Side-chain substitutions in a nanobody against a DUF3888 protein

A phenylalanine on a helix, with glutamates and a lysine on nearby turns and a strand running alongside, marks the site considered here on a DUF3888 domain-containing protein from Bacillaceae. The binder is a nanobody, whose three variable loops are called CDR1, CDR2 and CDR3. Every structure and binding outcome below is a computed prediction, and none comes from an experiment.

Target sequence: MKMGKKDVIEEKLLRFAAPNLYQKMVDVFSSYNIHSYDIYATVVKQEKGYDLTLRFSQSFSQSVTAFVSFEQAKNPDEEVTSFLKETAEKCKNQLISDYYKMIKL

Starting nanobody: QVQLVETGGGLVQPGGSLRLSCTASGYSFSMFQMNWVRQAPGKGLEWLSGIKGSDDSTYYVDSVKGRFTISRDNAKNTLYLQMNSLQPDDTAVYFCARSNSTLGGLANMDYWGQGTQVTVSS

A model of the two together, with the target as the first chain:
């Protein structure tokens, strides 16, 4: 017996669901000296695009979610790039803050 | 840096109309849910309406359905609230706010404007 239809909305890894967007994220974050293993990126498919969630910081406790259209996922535009830069700035600042908290303890 | 600026508030008579605007800058406006929230004198914050980024789905608290209409113009980075049939208990400071999560609630709004005063009285 198959489980209910509410389970059709599944979180998937960005790298596999939208490889061009994943590569854009990697490129933008590397310019901030953030390696891809510091970011956990997932999507939930919606009717006209993806809900993209980027998780970062210690134990991936910080996150940002934004909507990307299917076209933006295939061909990332300036709006997507600006979002990725905003998120990279937040991630960089949080990593610096986490480091200072660690050496203070 | 994210900035949100509300305009369009003012004094109106009962039954009147106002259109509020919220001009956004410093972020990819079209990718985020935007919201209107108000605070009446001596009261807490009340979420009124939200509009999703790409599909423009709209949501309303029951007390404003049919009277208020949220909309956005992504080319102008502007959020709107059309308010019709205004009554004295609509008197409040009105804020626009950006959601940063799919979780609901005021705690999941990371940037807020300064607010614009709406006063409904005869």

Residues are numbered sequentially along each chain, not by an antibody scheme. In the starting model, that phenylalanine, target Phe83, lies against Met31 and Phe32 of CDR1, while Ser28 and Ser30 of the same loop hydrogen-bond to target Glu79. Ser54 of CDR2 rests on target Phe67. In CDR3, the backbone of Asn100 pairs with that of target Thr65, and Arg98 and Asp110 form salt bridges with target Glu86 and Lys90, respectively. Each candidate is made from, and compared with, the working design, meaning the best sequence so far.

1. Changing binder phenylalanine 32 to proline is predicted to be unfavorable for binding. Phe32 lies against target Phe83, and the proline candidate cannot be placed reliably on the target. Proline removes the aromatic ring and also restricts the backbone, either of which could disturb CDR1. The starting sequence remains the working design.

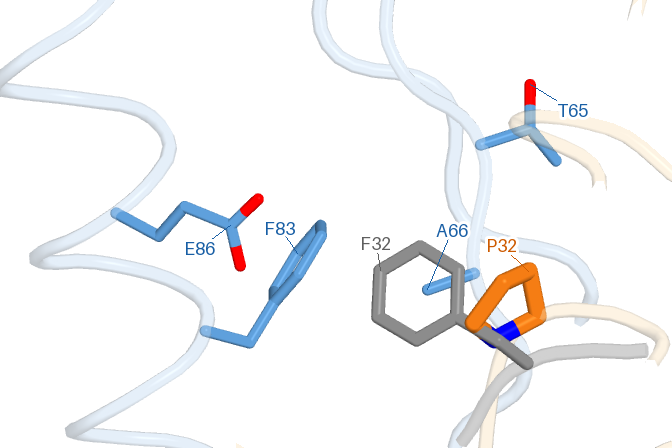
Phenylalanine 32 to proline is overlaid on the earlier pose, with the old side chain in gray, the new one in orange, and target Thr65, Ala66, Phe83 and Glu86 in blue. Here and below, any dashes link polar atoms that lie close in one sampled model; some don't hold up in repeat predictions, and the text doesn't count them.

2. The phenylalanine 32 to leucine substitution compromises predicted affinity for the target. Again no dependable binding geometry emerges. Leucine is hydrophobic and places no unusual demands on the backbone, which suggests that the contact with target Phe83 depends on the size or flat face of the ring. Phe32 stays.

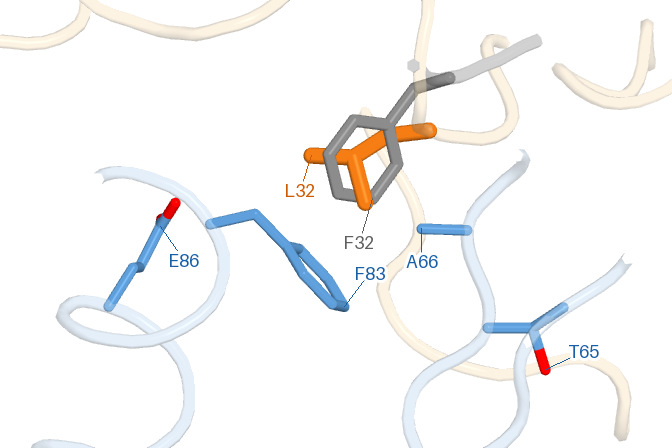
Phenylalanine 32 to leucine is shown with target Thr65, Ala66, Phe83 and Glu86.

3. If binder serine 54 is changed to aspartate, the nanobody is expected to bind the target worse. The serine rests on target Phe67, whereas the position of the new candidate is uncertain. A carboxylate is costly to strip of water, and an aromatic ring offers it little in return, which may account for the loss. The serine is retained.

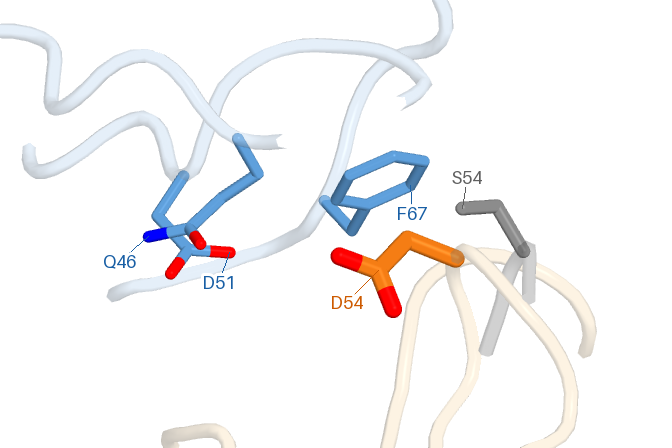
Serine 54 to aspartate is overlaid on the earlier pose beside target Gln46, Asp51 and Phe67.

4. With serine 28 changed to glycine and methionine 31 to phenylalanine, modelled binding drops. Binder Ser28 hydrogen-bonds to the backbone of target Glu79. Binder Met31 fits among target Ala66, Glu79, Val80 and Phe83, and its backbone bonds to that of target Phe67. The candidate has no well-defined placement. Glycine lacks the hydroxyl, and a rigid ring may not fit where a flexible methionine does, but the effects cannot be separated. Neither substitution is kept.

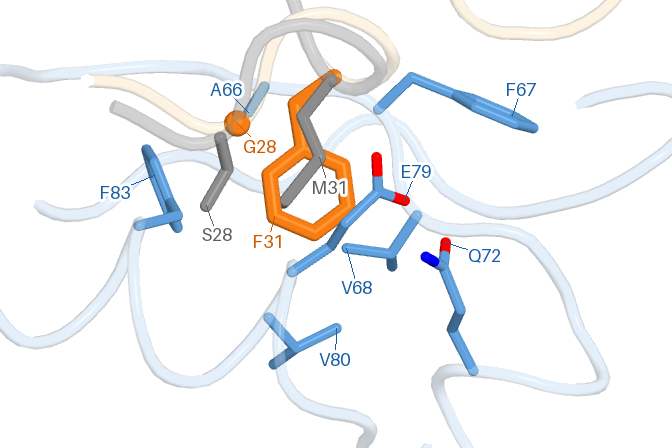
Serine 28 to glycine and methionine 31 to phenylalanine are shown with target residues including Ala66, Phe67, Glu79, Val80 and Phe83.

5. Serine 28 to alanine, together with methionine 31 to leucine, is computed to be unfavorable for binding. The modelled complex is too uncertain for new contacts to be read. Although both substitutions are conservative, alanine cannot make the serine's hydrogen bond to target Glu79, and branched leucine may fit less well than methionine between target Ala66 and Phe83. Either could be responsible, and the working design is unchanged.

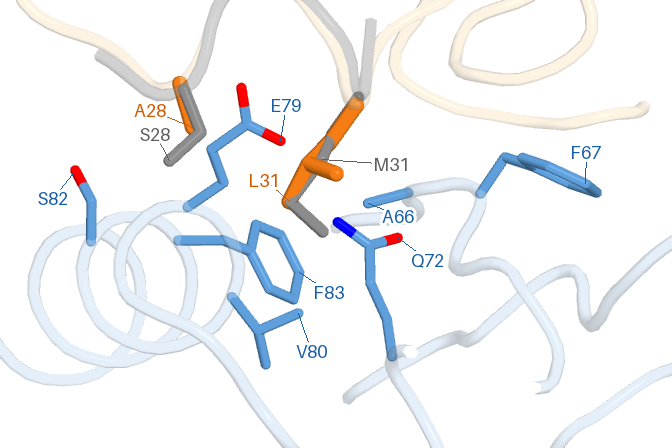
Serine 28 to alanine and methionine 31 to leucine are shown with target residues including Ala66, Glu79, Val80, Ser82 and Phe83.

6. The glycine 53 to alanine substitution boosts predicted affinity. This CDR2 glycine makes no persistent contact, but alanine reaches target Phe67, and binder Met31 now packs against that residue too. The added methyl group probably fills a small space beside the ring, and it may also steady the loop. Ala53 enters the working design.

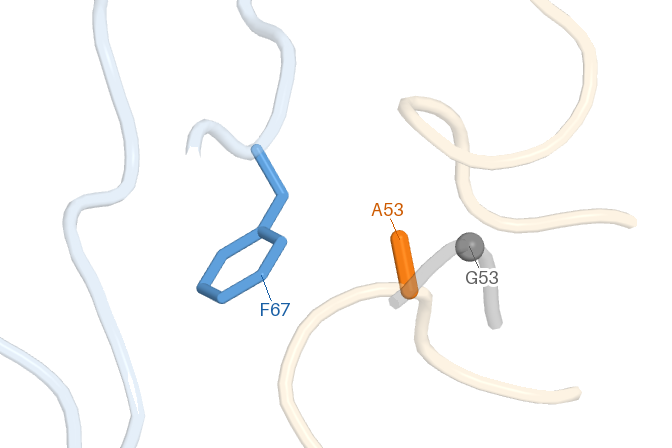
Glycine 53 to alanine is shown beside target Phe67.

7. If leucine 103 in CDR3 is changed to serine, the nanobody is expected to bind better. The leucine only grazes target Met1, and the serine only grazes target Met3, so the contacts do not explain the gain. One possibility is that a small polar residue suits a position with so little target surface to cover. Ser103 is carried forward.

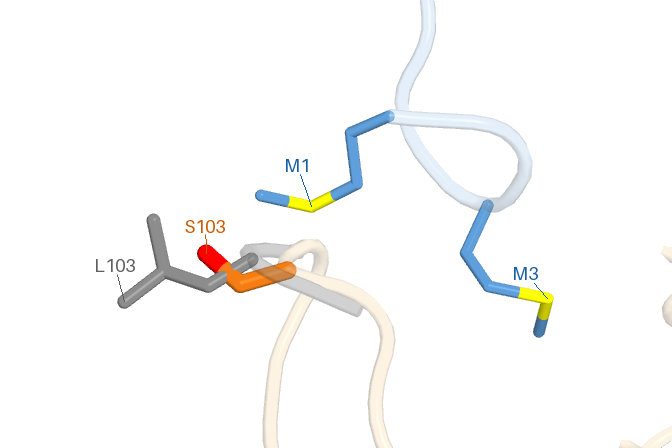
Leucine 103 to serine is shown with target Met1 and Met3.

8. With binder serine 28 changed to aspartate, modelled binding drops steeply. The serine lies against target Glu79 and hydrogen-bonds to its backbone, while the aspartate candidate finds no reliable position. Charged aspartate cannot donate a hydrogen bond as a hydroxyl can, and it would bring a negative charge close to the glutamate. Both features plausibly contribute, as may its greater size. Ser28 stays.

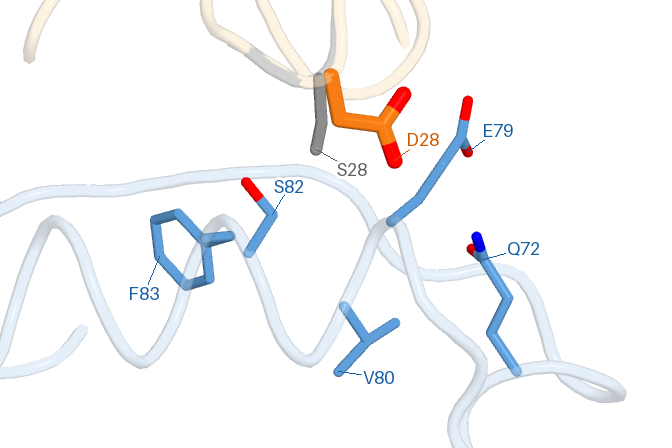
Serine 28 to aspartate is overlaid on the earlier pose with target Gln72, Glu79, Val80, Ser82 and Phe83.

9. Serine 30 to lysine, combined with serine 103 to phenylalanine, is predicted to be unfavorable for binding. Binder Lys30 lies along target Glu79 and replaces the serine's hydrogen bond with a salt bridge, but binder Ser28 loses its bond to that glutamate's backbone. Binder position 103 merely trades a glancing contact with target Met3 for one with target Ile9. Neither substitution is tested alone, so the cause remains open, but a new salt bridge evidently does not guarantee a better prediction. Both serines are retained.

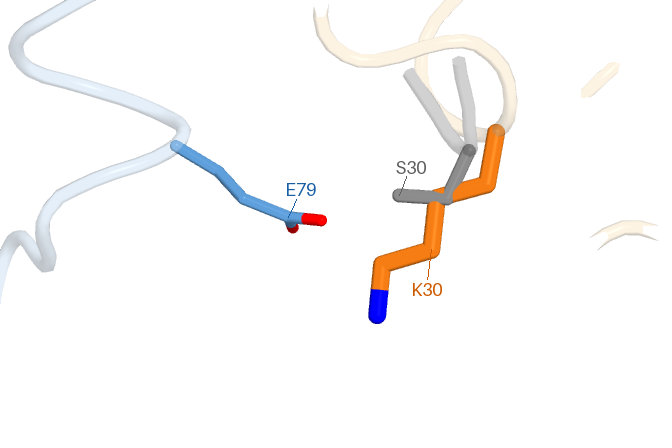
Serine 30 to lysine is shown with target Glu79.

10. The alanine 53 to tryptophan substitution compromises computed affinity. Tryptophan keeps the contact with target Phe67 and extends to target Gln46, but the nanobody shifts. Binder Lys52 gains a salt bridge to target Asp51, while binder Ser54 leaves target Gln46 and Phe67, and binder Thr102 leaves target Asp51. Taken together, glycine, alanine and tryptophan suggest a space that accepts a methyl group but cannot hold a large ring without displacing its neighbors. Ala53 stays.

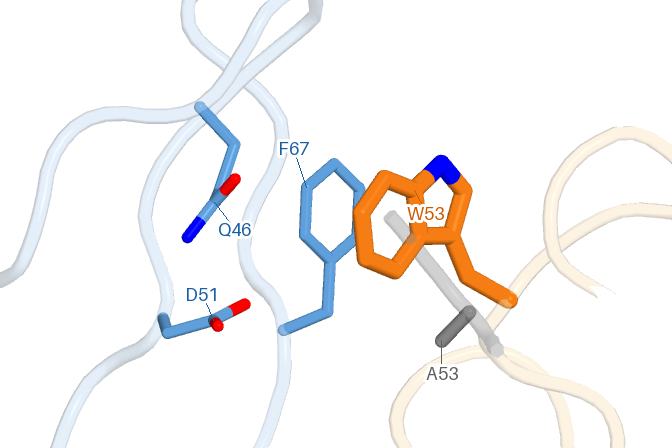
Alanine 53 to tryptophan is shown with target Gln46, Asp51 and Phe67.

11. If asparagine 100 is changed to isoleucine and glycine 104 to phenylalanine, the nanobody is expected to bind better. Binder Ile100 preserves the backbone hydrogen bond with target Thr65 and adds packing against target Val64. Binder Gly104 brushes target Met3, whereas Phe104 has no lasting contact, and binder Thr102 loses its contact with target Asp51. Isoleucine is hydrophobic and favors an extended backbone, so it plausibly suits pairing with a strand, although the gain cannot be assigned to it alone. Both substitutions join the working design.

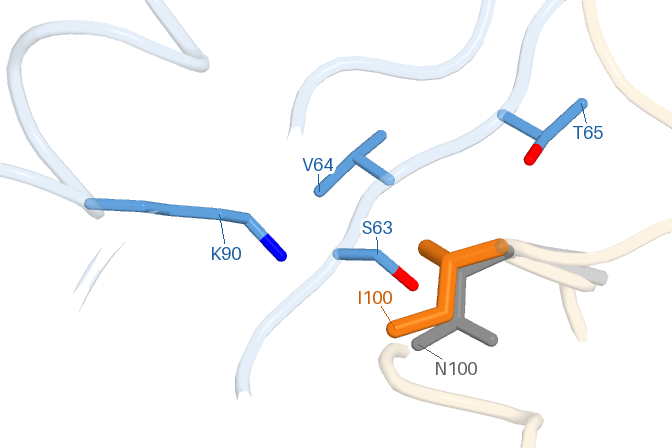
Asparagine 100 to isoleucine is shown with target Ser63, Val64, Thr65 and Lys90.

12. With binder serine 28 changed to asparagine, predicted binding falls sharply. Like serine, asparagine lies against target Glu79 and bonds to its backbone. The visible loss is elsewhere, in the packing of binder Met31 against target Phe67, and it hardly explains so large a decline. Because asparagine is neutral, charge cannot be the whole difficulty at this position, and a side chain larger than serine may alter how CDR1 sits. The substitution is not kept.

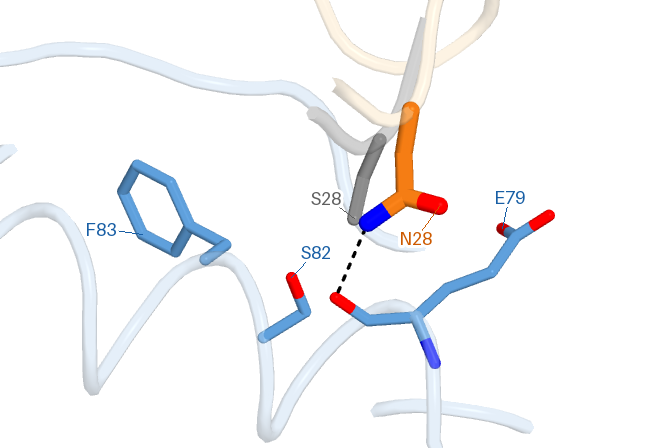
Serine 28 to asparagine is shown with target Glu79, Ser82 and Phe83.

13. Isoleucine 100 to glutamine, together with serine 101 to aspartate, is computed to be unfavorable for binding. Binder Gln100 retains the contacts with target Val64 and Thr65 and adds hydrogen bonds to target Lys90 and the backbone of target Ser63. Binder residue 101 only skims target Thr65 in either form. The new bonds may do little more than replace bonds to water, or the added charge may carry a cost, but the contacts do not settle the matter. The working design is unchanged.

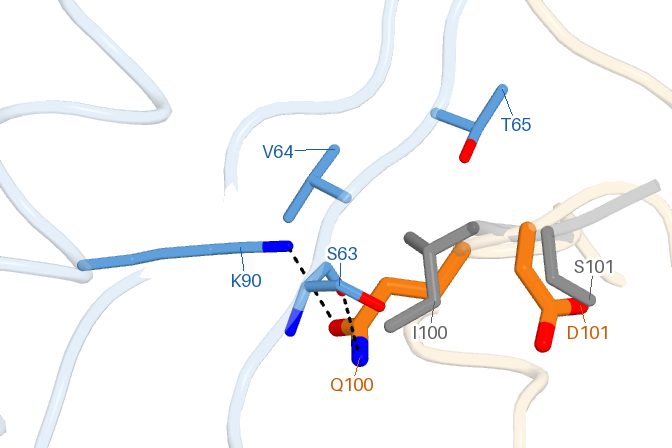
Isoleucine 100 to glutamine and serine 101 to aspartate are shown with target Ser63, Val64, Thr65 and Lys90.

14. The methionine 31 to lysine substitution severely compromises predicted affinity. Binder Met31 spans the site, touching Ala66 and Phe67 on the target's strand and Glu79, Val80 and Phe83 on its helix. With lysine, no trustworthy arrangement of the complex emerges. Lysine is similarly long and flexible, but burying its charged tip among mostly nonpolar groups probably costs more than the nearby glutamate can repay. Met31 stays.

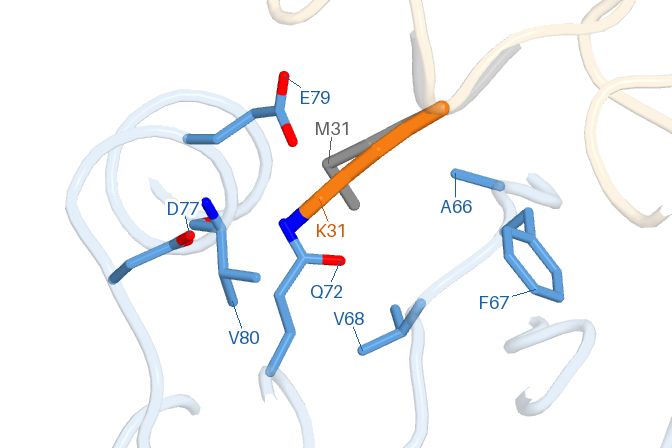
Methionine 31 to lysine is overlaid on the earlier pose with target residues including Ala66, Phe67, Val68, Glu79 and Val80.

15. If binder phenylalanine 32 is changed to valine, the nanobody is expected to bind far worse. In the working design the ring lies against target Ala66 and Phe83. Valine scarcely reaches the former and loses the latter, and binder Met31 no longer packs against target Phe67. Along with the proline and leucine candidates, this suggests that the ring both covers target surface and supports the adjacent methionine. Phe32 is retained.

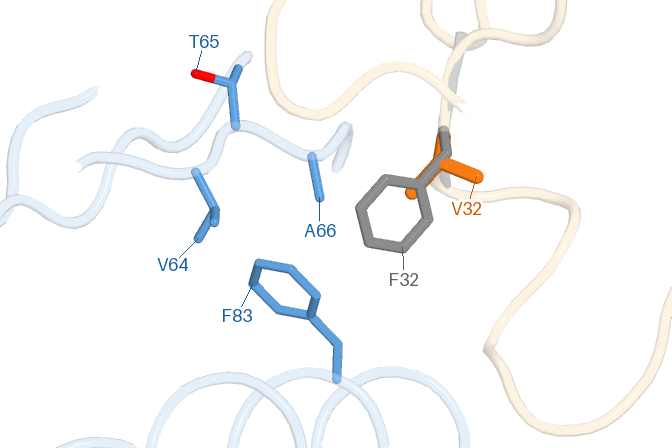
Phenylalanine 32 to valine is shown with target Val64, Thr65, Ala66 and Phe83.

16. With isoleucine 100 changed back to asparagine and threonine 102 to proline, modelled binding drops. Binder Asn100 keeps the backbone bond to target Thr65 and here also packs against target Val64. Binder Thr102 lightly touches target Asp51 and Thr65, whereas proline settles against the latter, and binder Tyr111 gains contact with target Lys90. These contacts do not account for the decline. The more polar residue at position 100 or the backbone restriction of proline could be responsible, and neither is kept.

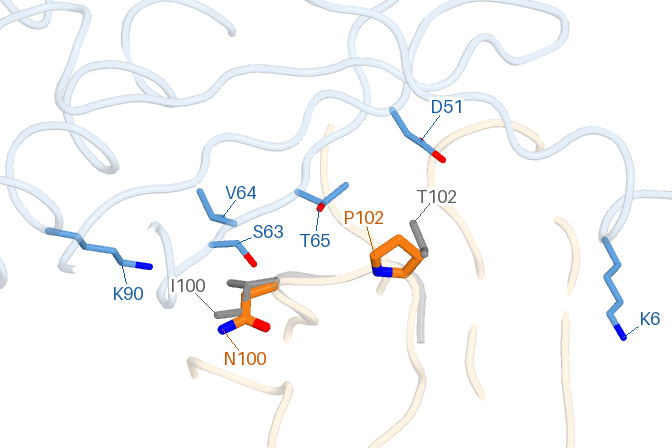
Isoleucine 100 to asparagine and threonine 102 to proline are shown with target Lys6, Asp51, Ser63, Val64, Thr65 and Lys90.

The best design of the series is candidate 11, which is predicted to bind far better than the starting nanobody and has a confidently modelled interface. It carries glycine 53 to alanine, asparagine 100 to isoleucine, leucine 103 to serine and glycine 104 to phenylalanine.

Final nanobody: QVQLVETGGGLVQPGGSLRLSCTASGYSFSMFQMNWVRQAPGKGLEWLSGIKASDDSTYYVDSVKGRFTISRDNAKNTLYLQMNSLQPDDTAVYFCARSISTSFGLANMDYWGQGTQVTVSS

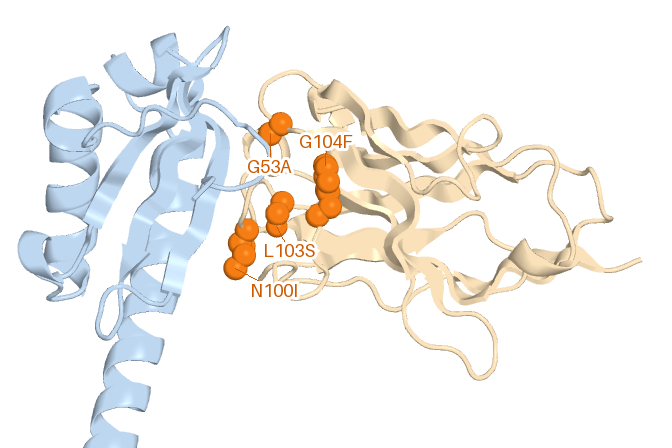
The whole final complex is shown with the target in pale blue, the binder in pale orange, and the side chains that differ from the start as orange spheres.

For this target, the predictions favor a hydrophobic center supplied by CDR1, with a flexible, uncharged methionine at binder position 31 between the target's strand and helix, and a phenylalanine at 32 against target Ala66 and Phe83. Beside them, serines at binder positions 28 and 30 offer small hydroxyl side chains to target Glu79. In CDR2, the preference is for small neutral residues against target Phe67, namely alanine at 53 and serine at 54.

In CDR3, the favored arrangement pairs the backbone of position 100 with target Thr65 and sets an isoleucine against target Val64, although its gain is seen only together with binder Phe104. Serine is preferred to leucine at the peripheral position 103. Binder Arg98 and Asp110 keep their salt bridges to target Glu86 and Lys90, but each also lies near a like charge, and their contribution is untested.

The predictions weigh most heavily against aspartate or asparagine at binder position 28, lysine at 31 and valine at 32. They also disfavor leucine or proline at 32, a bulky ring at 53 and a negative charge at 54. Overall, they favor side chains closely sized to the target's nonpolar surface, while extra salt bridges and hydrogen bonds are not in themselves a sign of improvement.